The target is a fluoroacetyl-CoA-specific thioesterase-like domain-containing protein from Eubacteriales.

Target sequence: MLETGIRGEAKEVVSESNSAQAMKSGELKVYATPSMIALMEQAAYKSVAAELEEGKGTVGTLMNVSHISATPLGMEVTAKSELVEIDRKRLVFKVEAFDERGRIGEGTHERFMIDNEKFQEKANNK

Starting minibinder sequence: SDIERMERWYDEENGMSYIDIVFRSGRVVQYAEPAEESERETLEEAVERAVENLPEYADEIRRQFLGES

The two are predicted to dock like this:
């Protein structure tokens, strides 16, 4: 059973490998915006995985977020998601990210329900 | 009623039958069944699951999907 209100969470520690410099999204050794986005996606897609039938999953279709505070190397970041809308196969999540000092990002994320094998096959045969 | 709409729909690509229950509050609950048997039996199974989880709406759900008057 899929239901609005399902929440997810994912965590990582800021390191050189997920920094803006390493991700080529900036020149500084701070947590990268694309790394925050990936962690938010991880929180969202894992949060609904158990409610889907075997062999079914989701793919990301939209990410609309602000990254409003920088996080230094060595800090832990937590992404949080909540499923706020279900429109047939379209899923909308509220997403947030926090470091040890407070919120560092927020916005919305959309995913689409798919059959894993069929979607992968279509992508491979593009 | 607290329910804004209820909808049955088919996802032929994924081989699934769905019931979506949309509340006026914005809450949505979705029940899915594999489309392995007759459409009627698949619908009845999904309706029974919905009624089990939403007993206060049982009459409304059954009327909407099973055609009881």
């Amino acid at each position: 059973m899929l239901e609005t209100g399902i929440r997810g969470e994912a965590k990582e520690v800021v390191s050189e490998s997920n920094s803006a410099q390493a991700m080529k999204s900036g020149e500084l050794k701070v947590y990268a915006t694309p790394s925050m986005i990936a962690l938010m996606e991880q929180a969202a897609y894992k949060s609904v995985a158990a409610e889907l039938e075997e062999g079914k999953g989701t793919v990301g279709t939209l990410m609309n977020v602000s990254h409003i505070s920088a996080t230094p190397l060595g800090m832990e970041v937590t992404a949080k998601s909540e499923l706020v809308e279900i429109d047939r196969k379209r899923l909308v999540f509220k997403v947030e990210a926090f470091d040890e000092r407070g919120r560092i990002g927020e916005g919305t994320h959309e995913r689409f329900m798919i059959d894993n094998e069929k979607f992968q096959e279509k992508a491979n045969n593009k | 009623s607290d329910i804004e709409r209820m909808e049955r729909w088919y996802d032929e690509e994924n081989g699934m039958s769905y019931i979506d229950i949309v509340f006026r509050s914005g809450r949505v609950v979705q029940y899915a069944e594999p489309a392995e048997e007759s459409e009627r039996e698949t619908l009845e199974e999904a309706v029974e699951r919905a009624v089990e989880n939403l007993p206060e709406y049982a009459d409304e759900i059954r009327r909407q999907f099973l055609g009881e008057s």

All structures and changes in binding described here are computed predictions, unconfirmed by experiment.

Q30M+Y31L is predicted to bind worse than the starting design. In the binder's third strand, Q30 hydrogen-bonds to the backbones of target L2 and R88, while Y31 rests against target M1. The variant cannot be placed reliably, so losing either the polar amide or the aromatic ring could be responsible. The starting design remains the running best.

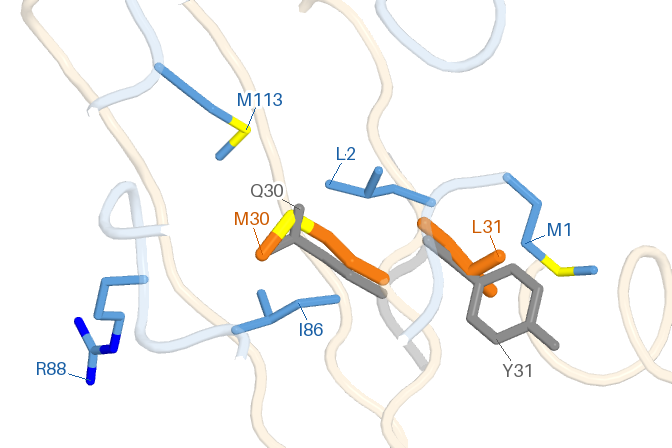
Q30M+Y31L near target M1, L2 and R88, with old side chains in gray, new ones in orange and target residues in blue. The close-ups each come from a single predicted structure, whose polar contacts are dashed; the discussion ignores those that don't recur across predictions.

W9E+Q30V gives a large predicted loss. On the first strand, binder W9 lies against target R88 and K89. Glutamate complements their charge but lacks tryptophan's broad surface, and valine removes the amide of Q30. With no dependable model of this complex, the two effects cannot be separated.

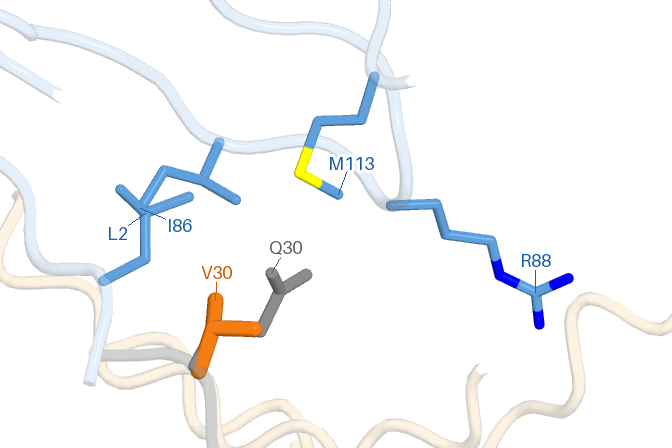
Q30V near target L2, I86 and R88, with the variant overlaid on the earlier design's pose.

R27K leaves predicted binding about the same. Both arginine and lysine reach from the third strand to form a salt bridge with target E3, suggesting that the positive charge matters more than the group carrying it. R27 stays.

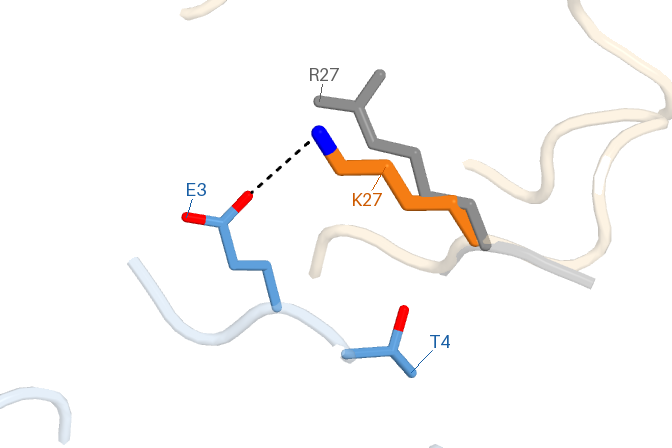
R27K beside target E3 and T4.

With N14Q+N53D, the modelled interface improves. In a binder loop, Q14 keeps the backbone hydrogen bond to target K56 and the packing against I114, but loses asparagine's hydrogen bond to the D115 backbone. In the binder's helix, D53 only grazes target M1, where N53 packed against it. These reduced contacts do not explain the gain, but the variant becomes the running best.

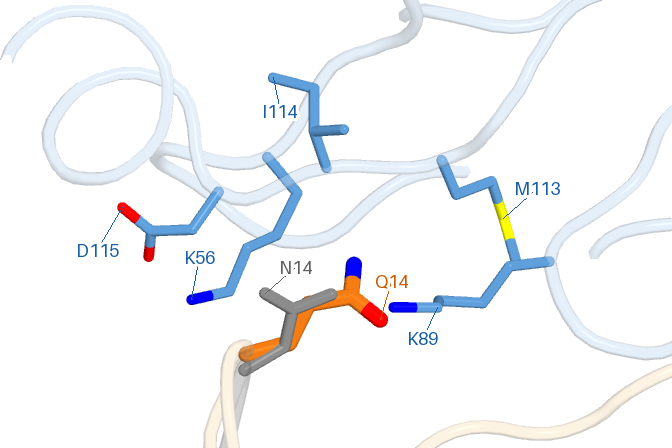
N14Q among target K56, M113, I114 and D115.

V29N is expected to hurt. Valine on the third strand packs against target M1 and E3, whereas asparagine keeps only M1. A branched, nonpolar side chain favors strand geometry and probably covers this patch better than a polar amide does. V29 is retained.

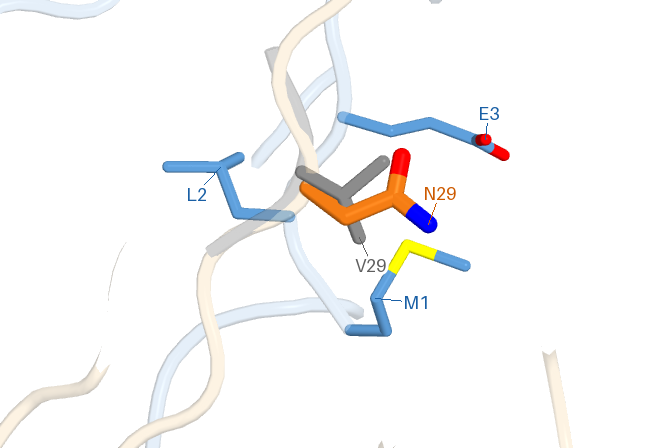
V29N alongside target M1, L2 and E3.

Y31W brings a predicted gain and is carried forward. Tryptophan lies against target M1 just as tyrosine did, and binder D53 now packs against M1 as well. Methionine's flexible, sulfur-containing side chain pairs well with aromatic rings, so the larger ring system may give it a better surface to settle on.

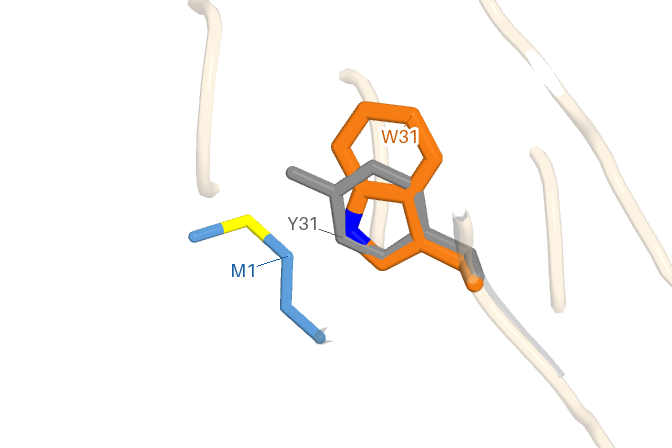
Y31W next to target M1.

A46M is expected to make a stronger binder and joins the running best. Neither alanine nor methionine at this helix position touches the target consistently, so the contacts offer no explanation. The longer side chain might improve packing within the binder itself.

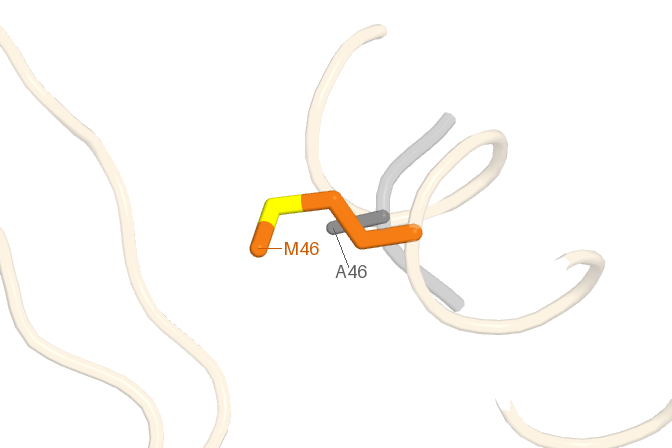
A46M, with no target residue near enough to be drawn.

W9F+W31Y is predicted to bind far worse. The smaller rings keep their partners, F9 against target R88 and K89, and Y31 against target M1. However, binder D53 loses its packing with M1, and binder E7 comes close to the similarly charged target D87. New contacts from binder D20 to the target's R88 backbone and from binder Q30 to target I86 apparently do not compensate. Undoing Y31W probably accounts for part of the loss, and its size suggests that W9F contributes too.

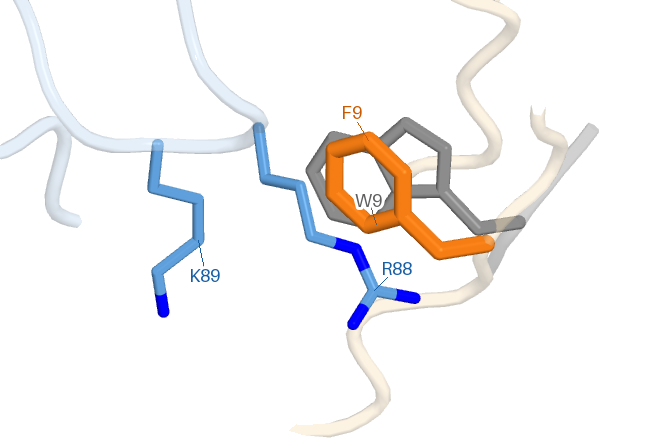
W9F beside target R88 and K89.

A32G+E45S is expected to help, and both substitutions enter the running best. On the third strand, A32 has no lasting target contact, while G32 just brushes target E53. Helix position 45 makes no consistent contact in either form. Elsewhere, binder Q14 gains packing against target M113, which may reflect a small adjustment in fit, though neither substitution can be credited alone.

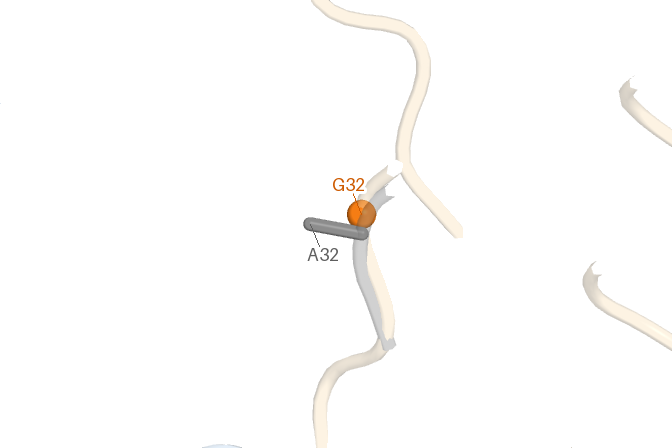
A32G, with no target residue within drawing distance.

E13D+V29I makes little difference to predicted binding and is not adopted. In the binder's loop, E13 forms salt bridges with target K89 and K122; the shorter aspartate loses them but keeps the backbone hydrogen bond to K118. Isoleucine covers target M1 and E3 as valine does. Either those salt bridges contribute little, or isoleucine offsets their loss.

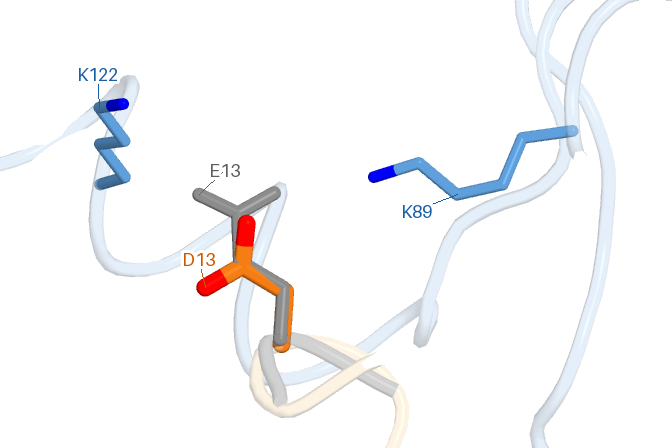
E13D near target K89 and K122.

The modelled interface deteriorates with R27H+V29Y. The binder gives up the R27 salt bridge to target E3 and the V29 packing against M1 and E3. It docks differently, with H27 hydrogen-bonding to target N64 and Y29 resting on L62 and N64. Removing a charge while adding bulk may disfavor the original arrangement, and the alternative seems a poor replacement.

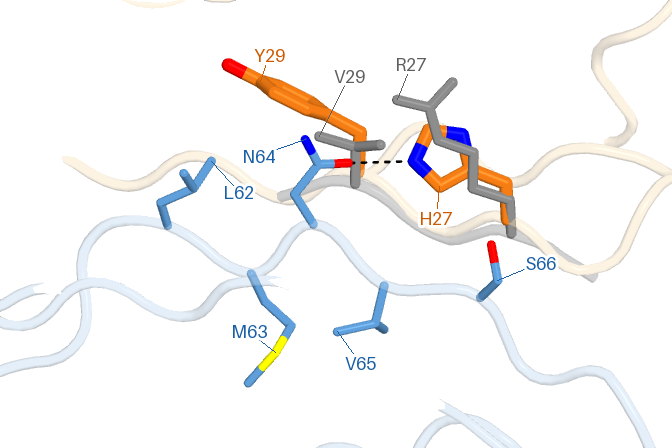
R27H+V29Y near target L62 and N64, with the old binder overlaid on the new pose.

E7M causes a large predicted loss. Glutamate on the first strand forms a salt bridge with target R88, whereas methionine finds no stable partner. Binder Q30 picks up packing against target L2, evidently too little to compensate. Because this substitution stands alone, it points strongly to the value of a negative charge facing R88.

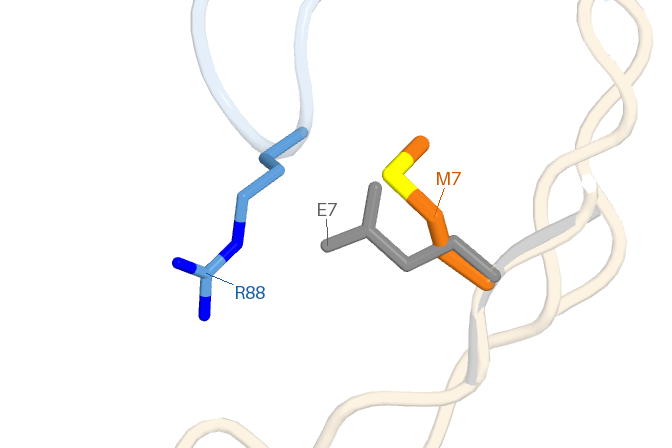
E7M next to target R88.

V28N+V29Y is expected to be a weaker binder. On the third strand, N28 preserves valine's backbone hydrogen bonds with target T4 and its packing against T4 and I86, and adds a hydrogen bond to the I86 backbone. Binder D20 and Q30 also gain contacts, with target R88 and I86 respectively. Yet Y29 keeps only target M1, losing E3, and binder Q14 loses target M113. The extra hydrogen bonds may not repay the lost packing, since polar groups must shed water to form them.

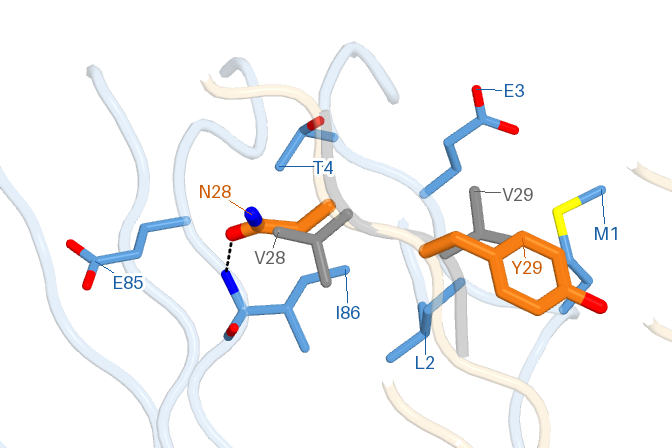
V28N+V29Y alongside target M1, E3, T4 and I86.

Q30N is predicted to bind much worse. Asparagine maintains the backbone pairing with target L2 and also packs against it, but the hydrogen bond to the target's R88 backbone disappears. Both side chains end in an amide, so the likely issue is reach: asparagine is one methylene shorter.

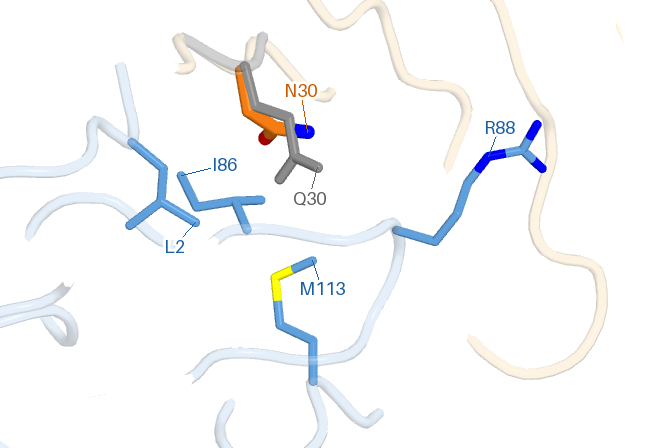
Q30N among target L2, I86, R88 and M113.

With V29P+D53E, the modelled interface deteriorates sharply. P29 still meets target M1 and E3, the binder's new E53 still meets M1, and binder Q30 gains packing against target L2, so the contacts do not reveal the cause. Proline is a plausible suspect because it lacks a backbone NH and distorts strands, but its effect is not isolated here.

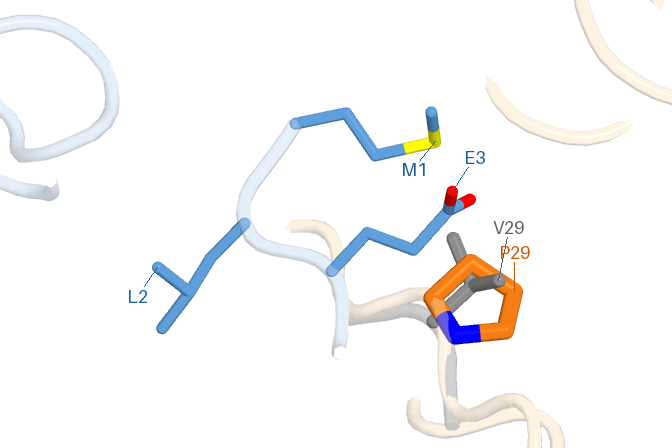
V29P beside target M1, L2 and E3.

W9H is expected to hurt badly. The variant has no reliable placement on the target, so its contacts are unknown. Histidine probably cannot cover the long side chains of target R88 and K89 as tryptophan does, a reading consistent with the variants containing W9E and W9F.

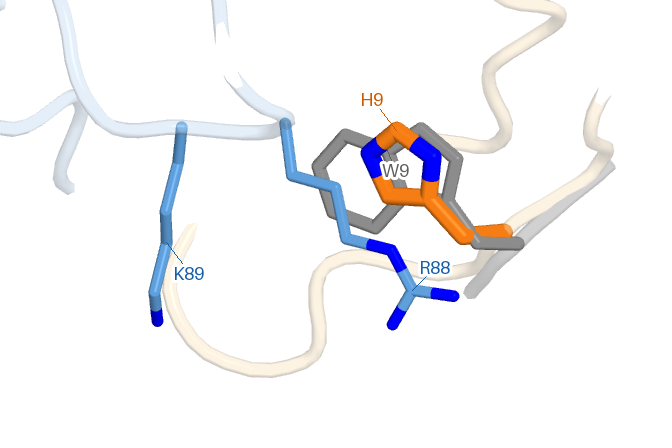
W9H near target R88 and K89, with the variant superimposed on the earlier design's pose.

R49K is predicted to be roughly neutral. Arginine in the binder's helix only skims target M1, and lysine makes no persistent contact. There seems to be little to lose at this edge of the interface, and the running best keeps R49.

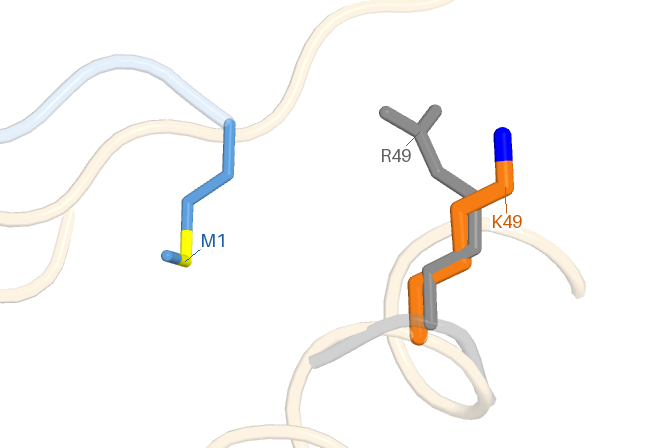
R49K near target M1.

E13F produces a large predicted loss, and the binder's position becomes uncertain. Phenylalanine puts a bulky, nonpolar ring where glutamate engaged target K89, K118 and K122. Since the E13D variant lost its salt bridges with little overall effect, their removal may not be the whole cause. The ring may also fit poorly among the lysines or disturb the loop.

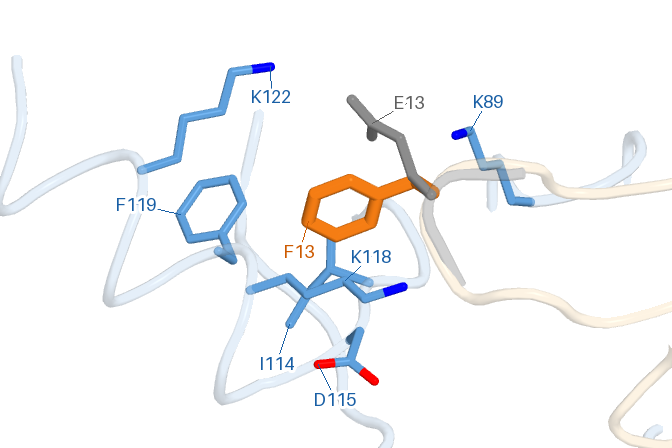
E13F near target K89, K118 and K122, with the variant overlaid on the earlier design's pose.

The best design overall carries N14Q+Y31W+A32G+E45S+A46M+N53D. It is predicted to bind far better than the starting design, and its interface is modelled with confidence.

Final sequence: SDIERMERWYDEEQGMSYIDIVFRSGRVVQWGEPAEESERETLESMVERAVEDLPEYADEIRRQFLGES

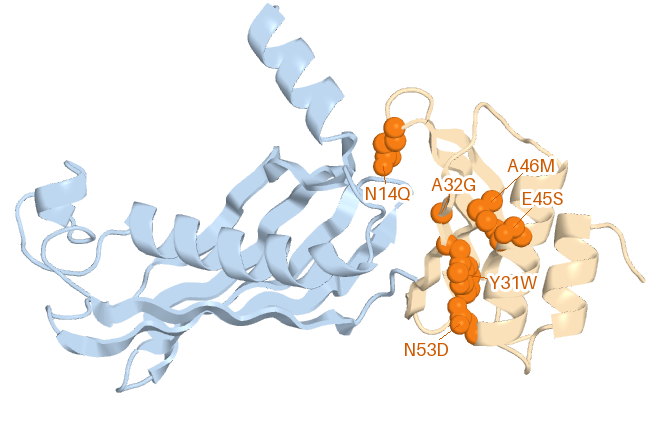
The whole final complex, with the target in pale blue, the binder in pale orange and side chains that differ from the start as orange spheres.

Against this target, the predictions favor a binder whose third strand pairs with the backbone of target L2 and T4 through Q30 and V28. That strand does best with a positive charge at 27 for target E3, a branched nonpolar residue at 29, glutamine at 30 to reach the target's R88 backbone, and tryptophan at 31 against target M1. On the first strand, they favor glutamate at 7 and tryptophan at 9 to engage target R88 and K89. An acidic residue at 13 suits the nearby target lysines, while Q14 packs against target M113 and I114. Binder M46 is favored despite having no steady contact, and the pairs Q14 with D53 and G32 with S45 are supported only as pairs. The predictions argue against shrinking W9, neutralizing E7, shortening Q30 or placing phenylalanine at 13. They also disfavor asparagine at 29 and, less certainly, tyrosine or proline there.